# Mutational analysis of an antibody Fv against a MarR family regulator

The target is a bacterial MarR family transcriptional regulator.

Target sequence: MEIDKVSLLILSILQESNATRPGTGMTLREIANEVNLSADRTYALITVSRKVWAMRDMGYVTSKLKTNKADMFYISAKGKEIREVLLSEE

Starting Fv, numbered sequentially along each chain: VH: QVQLVQSGAEVKETGESLNISCKVSGNSDTAYSISWVRQMPGNGLEWMGRIVPFLSRTNYRPSFQGHVTISADKSTSTAYLQWRSLKASDTAMYYCARASFYVTSSGGPYPLTDIWGQGTMVTVSS VL: EIVMTQSPLTLPVTPGAPASISCRSSQSLLYNGEINYLDWYLQKPGQSPQLLIYLASDRFSGVPDRFSGSGSGTDFTLKISRVEAEDVGVYYCMQNLRLPDFGQGTRLEIK

Modelled complex:
Amino acid sequence: MEIDKVSLLILSILQESNATRPGTGMTLREIANEVNLSADRTYALITVSRKVWAMRDMGYVTSKLKTNKADMFYISAKGKEIREVLLSEE
Amino acid sequence: QVQLVQSGAEVKETGESLNISCKVSGNSDTAYSISWVRQMPGNGLEWMGRIVPFLSRTNYRPSFQGHVTISADKSTSTAYLQWRSLKASDTAMYYCARASFYVTSSGGPYPLTDIWGQGTMVTVSS
Amino acid sequence: EIVMTQSPLTLPVTPGAPASISCRSSQSLLYNGEINYLDWYLQKPGQSPQLLIYLASDRFSGVPDRFSGSGSGTDFTLKISRVEAEDVGVYYCMQNLRLPDFGQGTRLEIK
């Protein structure tokens, strides 16, 4: 299965923003904002959200159960591994 | 169909600067990297470095870091290999190569280098 | 840096005969007990390299089934069941677990 640009960018955003633990996650809106600062076009929130949800289903992204707030998302250990392999990081 | 088209052959002198290019056609939403590979006359292939243009992320083999610069222009889908001061030992064929990023059915990631440019011959005289 | 060592460096083969090329890595290329990051390329005379085998054993699209790859960890083999004239060139293994490293190449020649 081929990986698209937005999915790889989301993983990079989570890692580089230190969204790596339950306490340091990002909301979907925060993720979409960062995607749109980095991309050469604008992506709708629902487009980015669907990518985040798909990566959660694959185990690359994890969410913290909200307490009356939006879900918080962070990169999983598996997500870190695939990013490191693809980008030749340590 | 994706193609990599490199700039033409170069004949240069020691100390001159040089910028060679690799234009990527036919890409869309695919994540990819562009690598540069050197082949000195009569020798094997030598990976120099790569760029992931969408992430503006560059990796170099340590022996090439500081000697060459790899960059990309996202608006033209073109990657570059640049020297500020050529040496005679830079005489070689230079290839660019594209890798797409894949995940196996078991979730294992791998880059797949499936497309190569035609090569750019660089000759540096002393 | 992972040292990739190929043998033989030159391989003369009678047309129609089998050929076998060995590639050894200084470190294991096996990831998560499952995936070997070892690719094989062919560079025909005067041409750019072309991908033959990826992940040690998977044939790239359009590569004839007379080419097969095998091995795991540090020892890998490329086999050609019946060598044809169009198979002449230099074969390279490459590790892709980290920053890539090529083997030194095996020149296949027809006798």

All structures and binding outcomes described here are computed, not measured.

## 1. VH Phe54 and Leu55

This variant has valine in place of VH Phe54, which contacts target Lys5 and Leu9, and asparagine in place of VH Leu55, which contacts target Leu8, Leu9 and Leu87. Predicted recognition is far poorer than in the template (the best design so far, here the starting Fv). No reliable binding pose emerges, plausibly because both mutations remove hydrophobic surface.

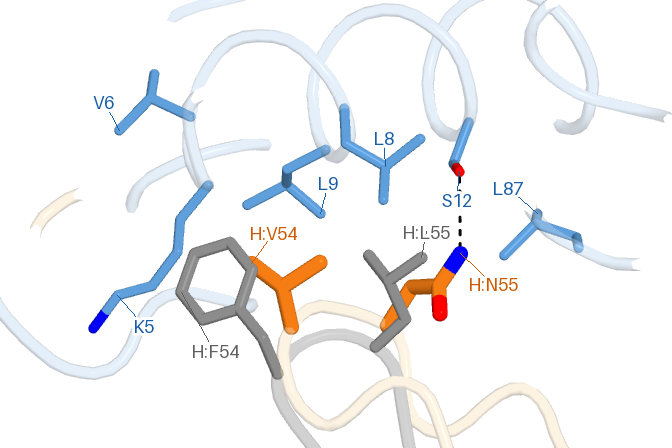
Valine and asparagine at VH 54 and 55 near target Lys5, Leu8, Leu9 and Leu87, with old side chains gray, new ones orange and target residues blue. Each close-up shows one of several predicted models, with close polar atoms joined by dashes; the text follows the consensus of the predictions, so the two can differ.

## 2. VH Arg50

Serine is put in place of VH Arg50, which hydrogen-bonds to target Ser88 and the Leu86 backbone. Predicted binding is essentially unchanged, and the template stays. Ser50 makes no stable contact, but a new hydrogen bond from VH Asn59 to the target Leu87 backbone may compensate.

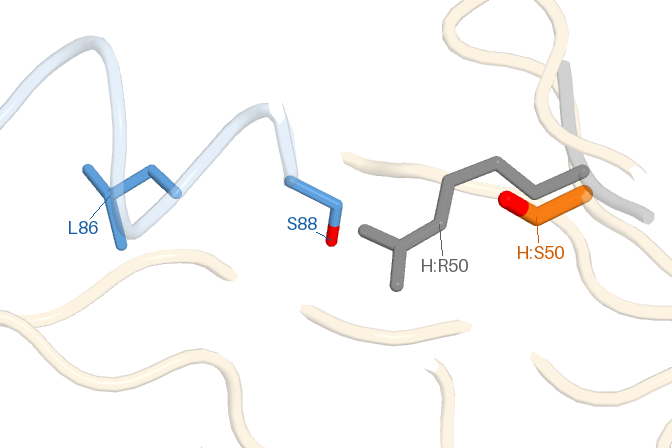
Serine in place of VH Arg50, with target Leu86 and Ser88.

## 3. VH Leu55

Asparagine in place of VH Leu55, which lies against target Leu8, Leu9 and Leu87, is now tested alone. By the model's reckoning, this variant binds far more weakly than the template. Its pose is uncertain, but a polar amide probably suits this leucine cluster poorly.

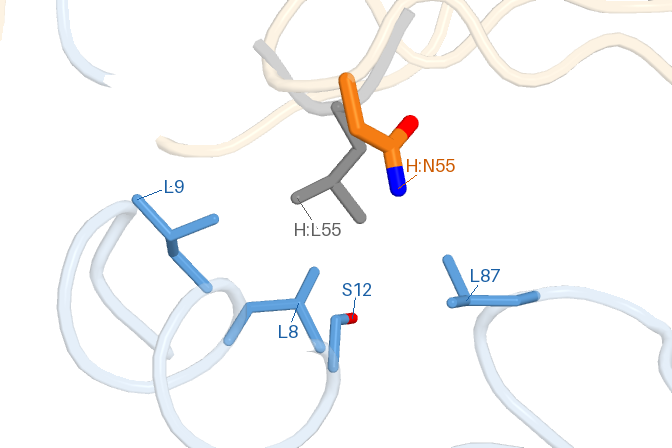
Asparagine in place of VH Leu55, overlaid on the template's pose, with target Leu8, Leu9, Ser12 and Leu87.

## 4. VL Arg98

Proline in place of VL Arg98, which only grazes target Ser88, is predicted to be favorable, and the variant becomes the template. The Pro98 backbone hydrogen-bonds to that serine. Proline may hold the loop in a suitable shape, or shedding a long cationic side chain may help.

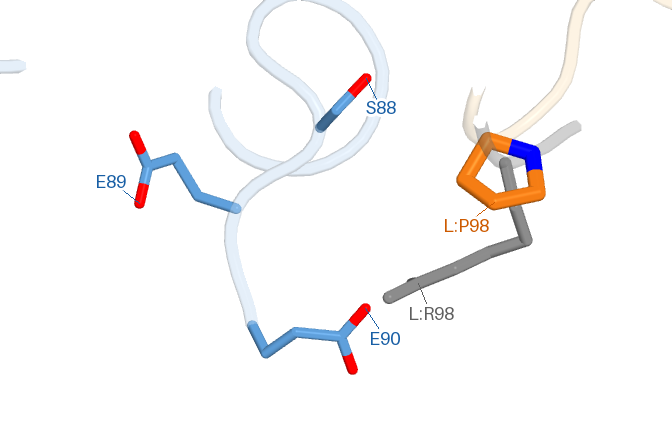
Proline in place of VL Arg98, with target Ser88, Glu89 and Glu90.

## 5. VH Val52

With glutamine in place of VH Val52, which lightly touches target Leu87, predicted recognition is far poorer than in the template. Gln52 hydrogen-bonds to the target Leu86 backbone, but VH Arg50 loses its bond to the target Leu87 backbone and VH Phe54 leaves target Leu8. The longer, polar side chain seems to displace its neighbors.

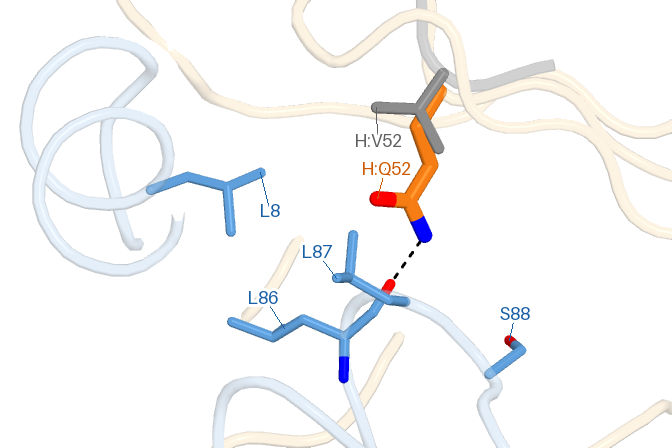
Glutamine in place of VH Val52, with target Leu8, Leu86, Leu87 and Ser88.

## 6. VH Thr30 and Val103

Glutamate is put in place of VH Thr30, which hydrogen-bonds to target Glu2, and alanine in place of VH Val103, which pairs with the target Met1 backbone and contacts Ile3. The predicted outcome is a steep decline, with no dependable pose. Repulsion from Glu2 and lost packing on Ile3 are both possible, and this variant cannot separate them.

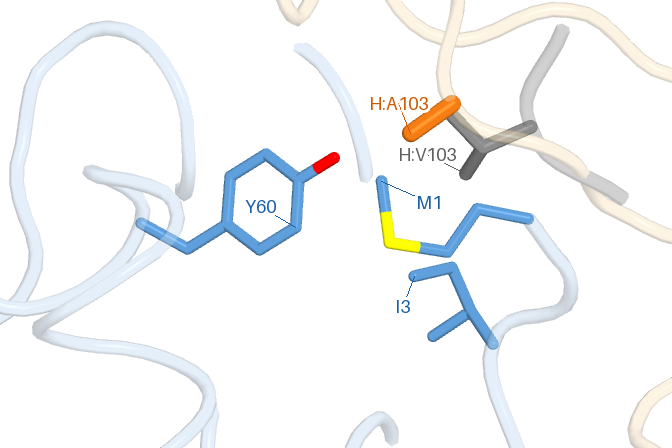
Alanine in place of VH Val103, with target Met1, Ile3 and Tyr60.

## 7. VH Ser100

This variant carries glycine in place of VH Ser100, which brushes target Glu2. The model rates it a stronger binder, and it becomes the template. Gly100 has no lasting contact, but VH Phe101 now reaches target Leu87, while VL Pro98 loses its bond to target Ser88. Glycine's flexibility may let the adjacent ring settle among the leucines.

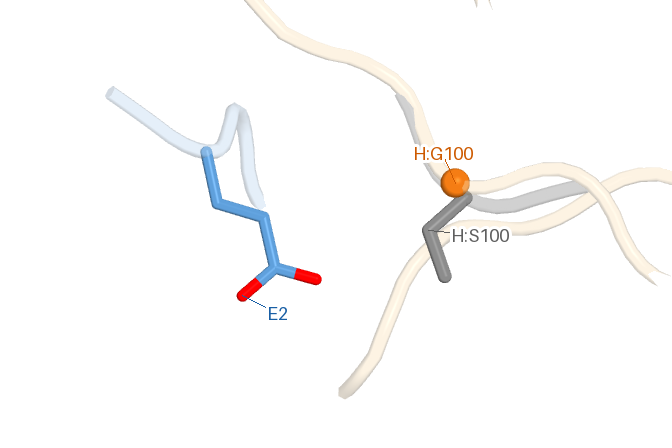
Glycine in place of VH Ser100, with target Glu2.

## 8. VH Phe101 and VL Leu99

Arginine stands in place of VH Phe101, and phenylalanine in place of VL Leu99. Phe101 pairs with the target Ile3 backbone and contacts target Leu8, Leu86 and Leu87, whereas Leu99 scarcely reaches target Ser88. The pair is predicted to be strongly unfavorable, and no clear pose results. A charge among the leucines is a plausible cause, though neither mutation is tested alone.

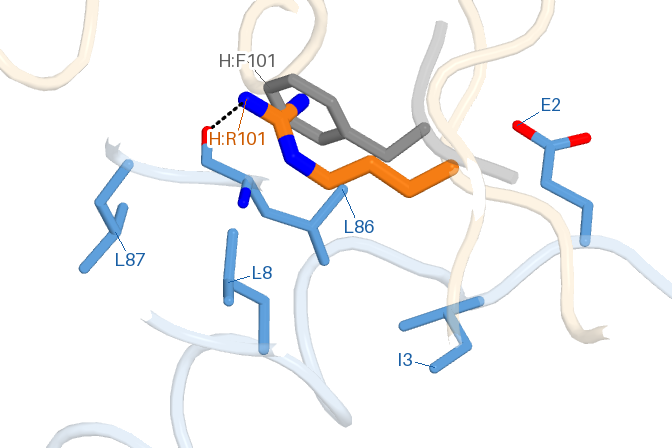
Arginine in place of VH Phe101, with target Ile3, Leu8, Leu86 and Leu87.

## 9. VH Gly107

With aspartate in place of VH Gly107, which skims target Lys78 and Ile82, predicted recognition roughly equals that of the template, which is retained. Asp107 hydrogen-bonds to target Tyr60 and rests against Lys78, but VH Phe101 loses target Leu87. These changes may cancel.

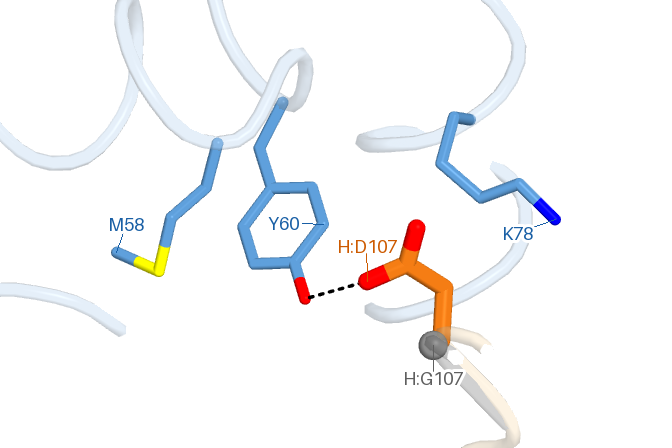
Aspartate in place of VH Gly107, with target Met58, Tyr60 and Lys78.

## 10. VH Phe54

Histidine is put in place of VH Phe54, which now contacts target Lys5 and Leu8. Predicted binding declines. His54 still touches Lys5 and hydrogen-bonds to its backbone but loses Leu8, and VH Phe101 loses target Leu87. The added polar contact apparently does not repay the lost hydrophobic packing.

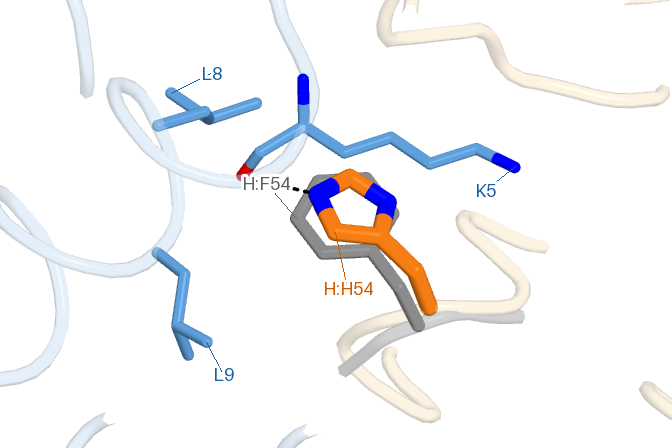
Histidine in place of VH Phe54, with target Lys5, Leu8 and Leu9.

## 11. VH Phe54 and Arg57

Histidine in place of VH Phe54, beside target Lys5 and Leu8, is combined with isoleucine in place of VH Arg57, which forms salt bridges with target Glu16 and Glu89 but lies near target Arg83. By the model's reckoning the variant binds more strongly, and both mutations enter the template.

His54 behaves as before, while Ile57 lies against target Leu87 and Glu89. Since histidine alone is unfavorable, the gain points to Ile57, at least alongside His54. Hydrophobic contact and relief of repulsion from Arg83 probably outweigh the lost salt bridges.

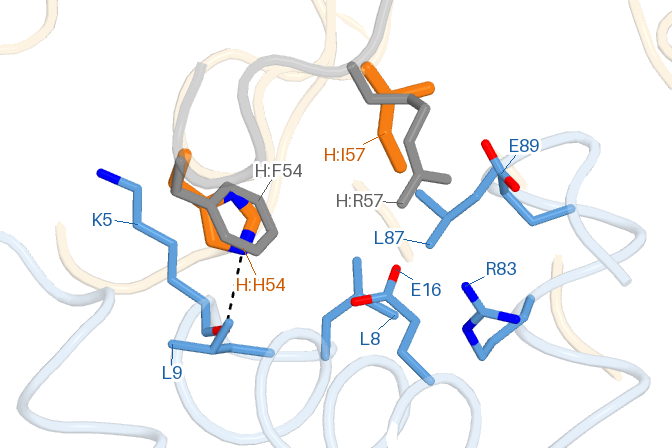
Histidine and isoleucine at VH 54 and 57, with target Lys5, Glu16, Arg83, Leu87 and Glu89.

## 12. VH Ser56

Threonine in place of VH Ser56, which has no persistent target contact, has no appreciable predicted effect and is not kept. Thr56 does not engage the target either, which likely explains the tolerance.

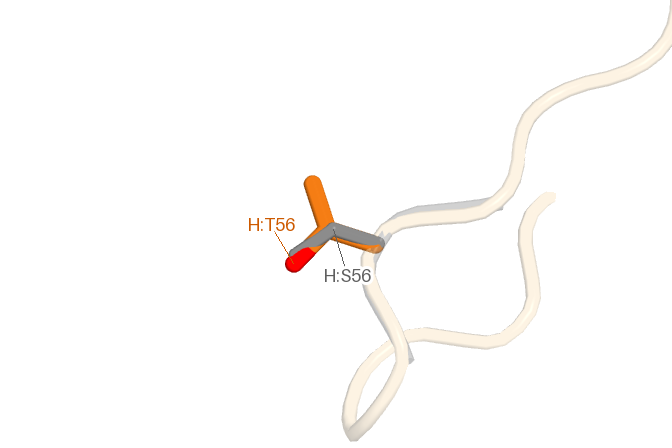
Threonine in place of VH Ser56, with no target residue near enough to draw.

## 13. VH Thr30 and Ala31

This variant has valine in place of VH Thr30, which touches target Glu2, and isoleucine in place of VH Ala31, which pairs with the target Ile3 backbone and contacts Lys5 and Leu8. Predicted recognition is far poorer than in the template. Those contacts persist and Ile31 adds target Asp4, but VH Tyr32 leaves target Lys5 and VH Arg50 loses its bonds to the target Leu86 and Leu87 backbones. Added bulk may shift the whole Fv, though neither mutation is isolated.

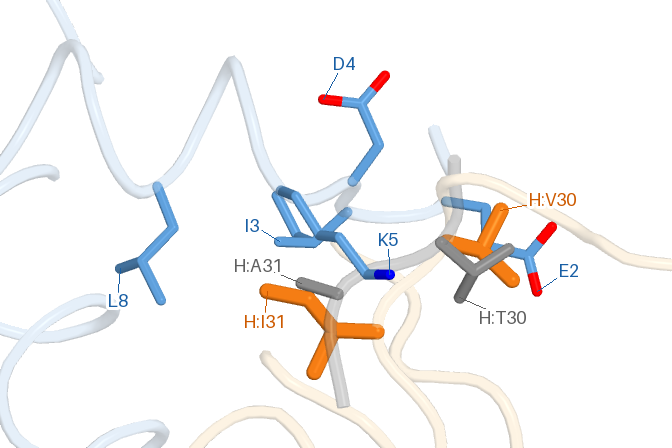
Valine and isoleucine at VH 30 and 31, with target Glu2, Ile3, Asp4, Lys5 and Leu8.

## 14. VL Pro98

Lysine is put in place of VL Pro98, now in marginal contact with target Val85 and Ser88. The predicted outcome is a decline. Lys98 finds no stable partner, and VH Ile57 loses target Glu89. As in variant 4, this loop seems to prefer proline to a flexible cationic residue.

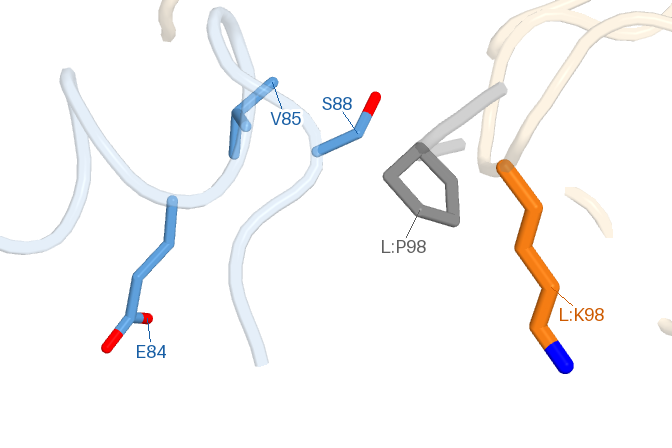
Lysine in place of VL Pro98, with target Glu84, Val85 and Ser88.

## 15. VH Thr30

Alanine stands in place of VH Thr30, which touches target Glu2. The model rates this variant about as good a binder as the template, which stays. Ala30 keeps the contact, suggesting that the threonine hydroxyl is dispensable.

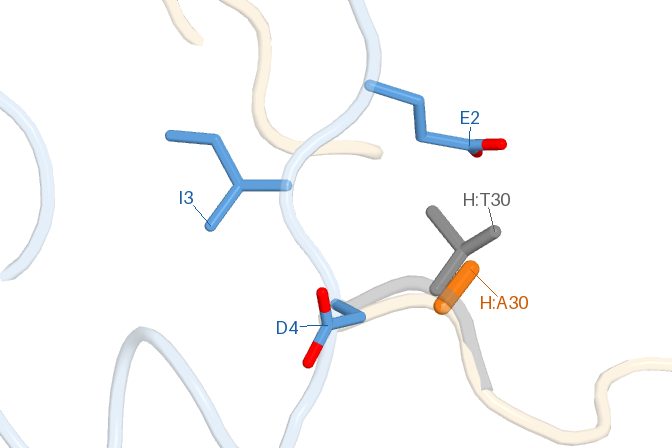
Alanine in place of VH Thr30, with target Glu2, Ile3 and Asp4.

## 16. VH Ser106

Arginine in place of VH Ser106, which makes no consistent target contact, is predicted to be unfavorable. Arg106 makes none either, yet VH Arg50, Val52 and Leu55 all lose contacts with target Leu87. These losses may matter, but the contacts do not explain how the mutation causes them.

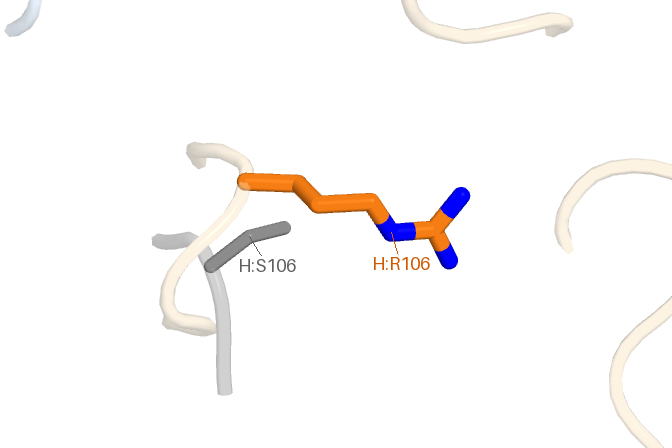
Arginine in place of VH Ser106, with no target residue near enough to draw.

## Final design and target preferences

Variant 11 is the best overall and is predicted to bind far better than the starting Fv. It carries VH His54, Ile57 and Gly100, and VL Pro98.

Final sequence: VH: QVQLVQSGAEVKETGESLNISCKVSGNSDTAYSISWVRQMPGNGLEWMGRIVPHLSITNYRPSFQGHVTISADKSTSTAYLQWRSLKASDTAMYYCARAGFYVTSSGGPYPLTDIWGQGTMVTVSS VL: EIVMTQSPLTLPVTPGAPASISCRSSQSLLYNGEINYLDWYLQKPGQSPQLLIYLASDRFSGVPDRFSGSGSGTDFTLKISRVEAEDVGVYYCMQNLPLPDFGQGTRLEIK

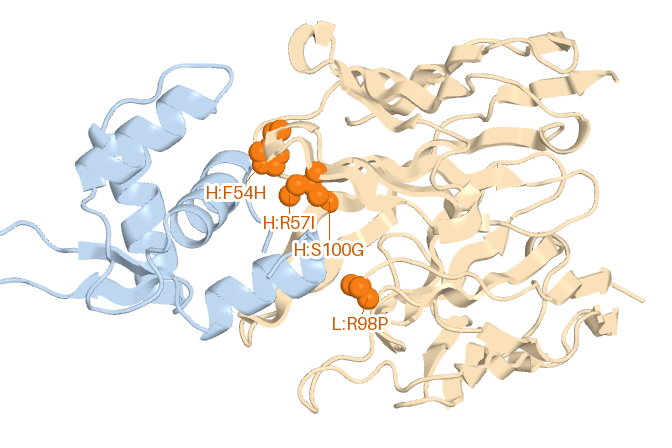
The final complex, with the target pale blue, the binder pale orange and the side chains changed from the start as orange spheres.

The predictions favor a binder that covers target Leu8, Leu9, Leu86 and Leu87 with hydrophobic side chains, here VH Val52, Leu55, Ile57 and Phe101. Alongside them, the backbones of VH Asp29, Ala31 and Val103 pair with target Lys5, Ile3 and Met1, and VH Phe101 also pairs with Ile3. VH Pro109 and VL Tyr31 and Tyr37 cover the helix around target Val85.

In supporting positions, the predictions favor glycine at VH 100 and proline at VL 98, probably for loop shape. Histidine at VH 54 appears in an improved design only with Ile57. Individually, alanine at VH 30, serine at 50, threonine at 56 and aspartate at 107 are tolerated.

The predictions disfavor polar amides at VH 52 and 55, and long cationic side chains at VL 98 and VH 106. Paired mutations suggest, less firmly, avoiding charge at VH 30 and 101, bulk at VH 31 and truncation at VH 103. A new hydrogen bond is not expected to help when it costs packing against the target's leucines.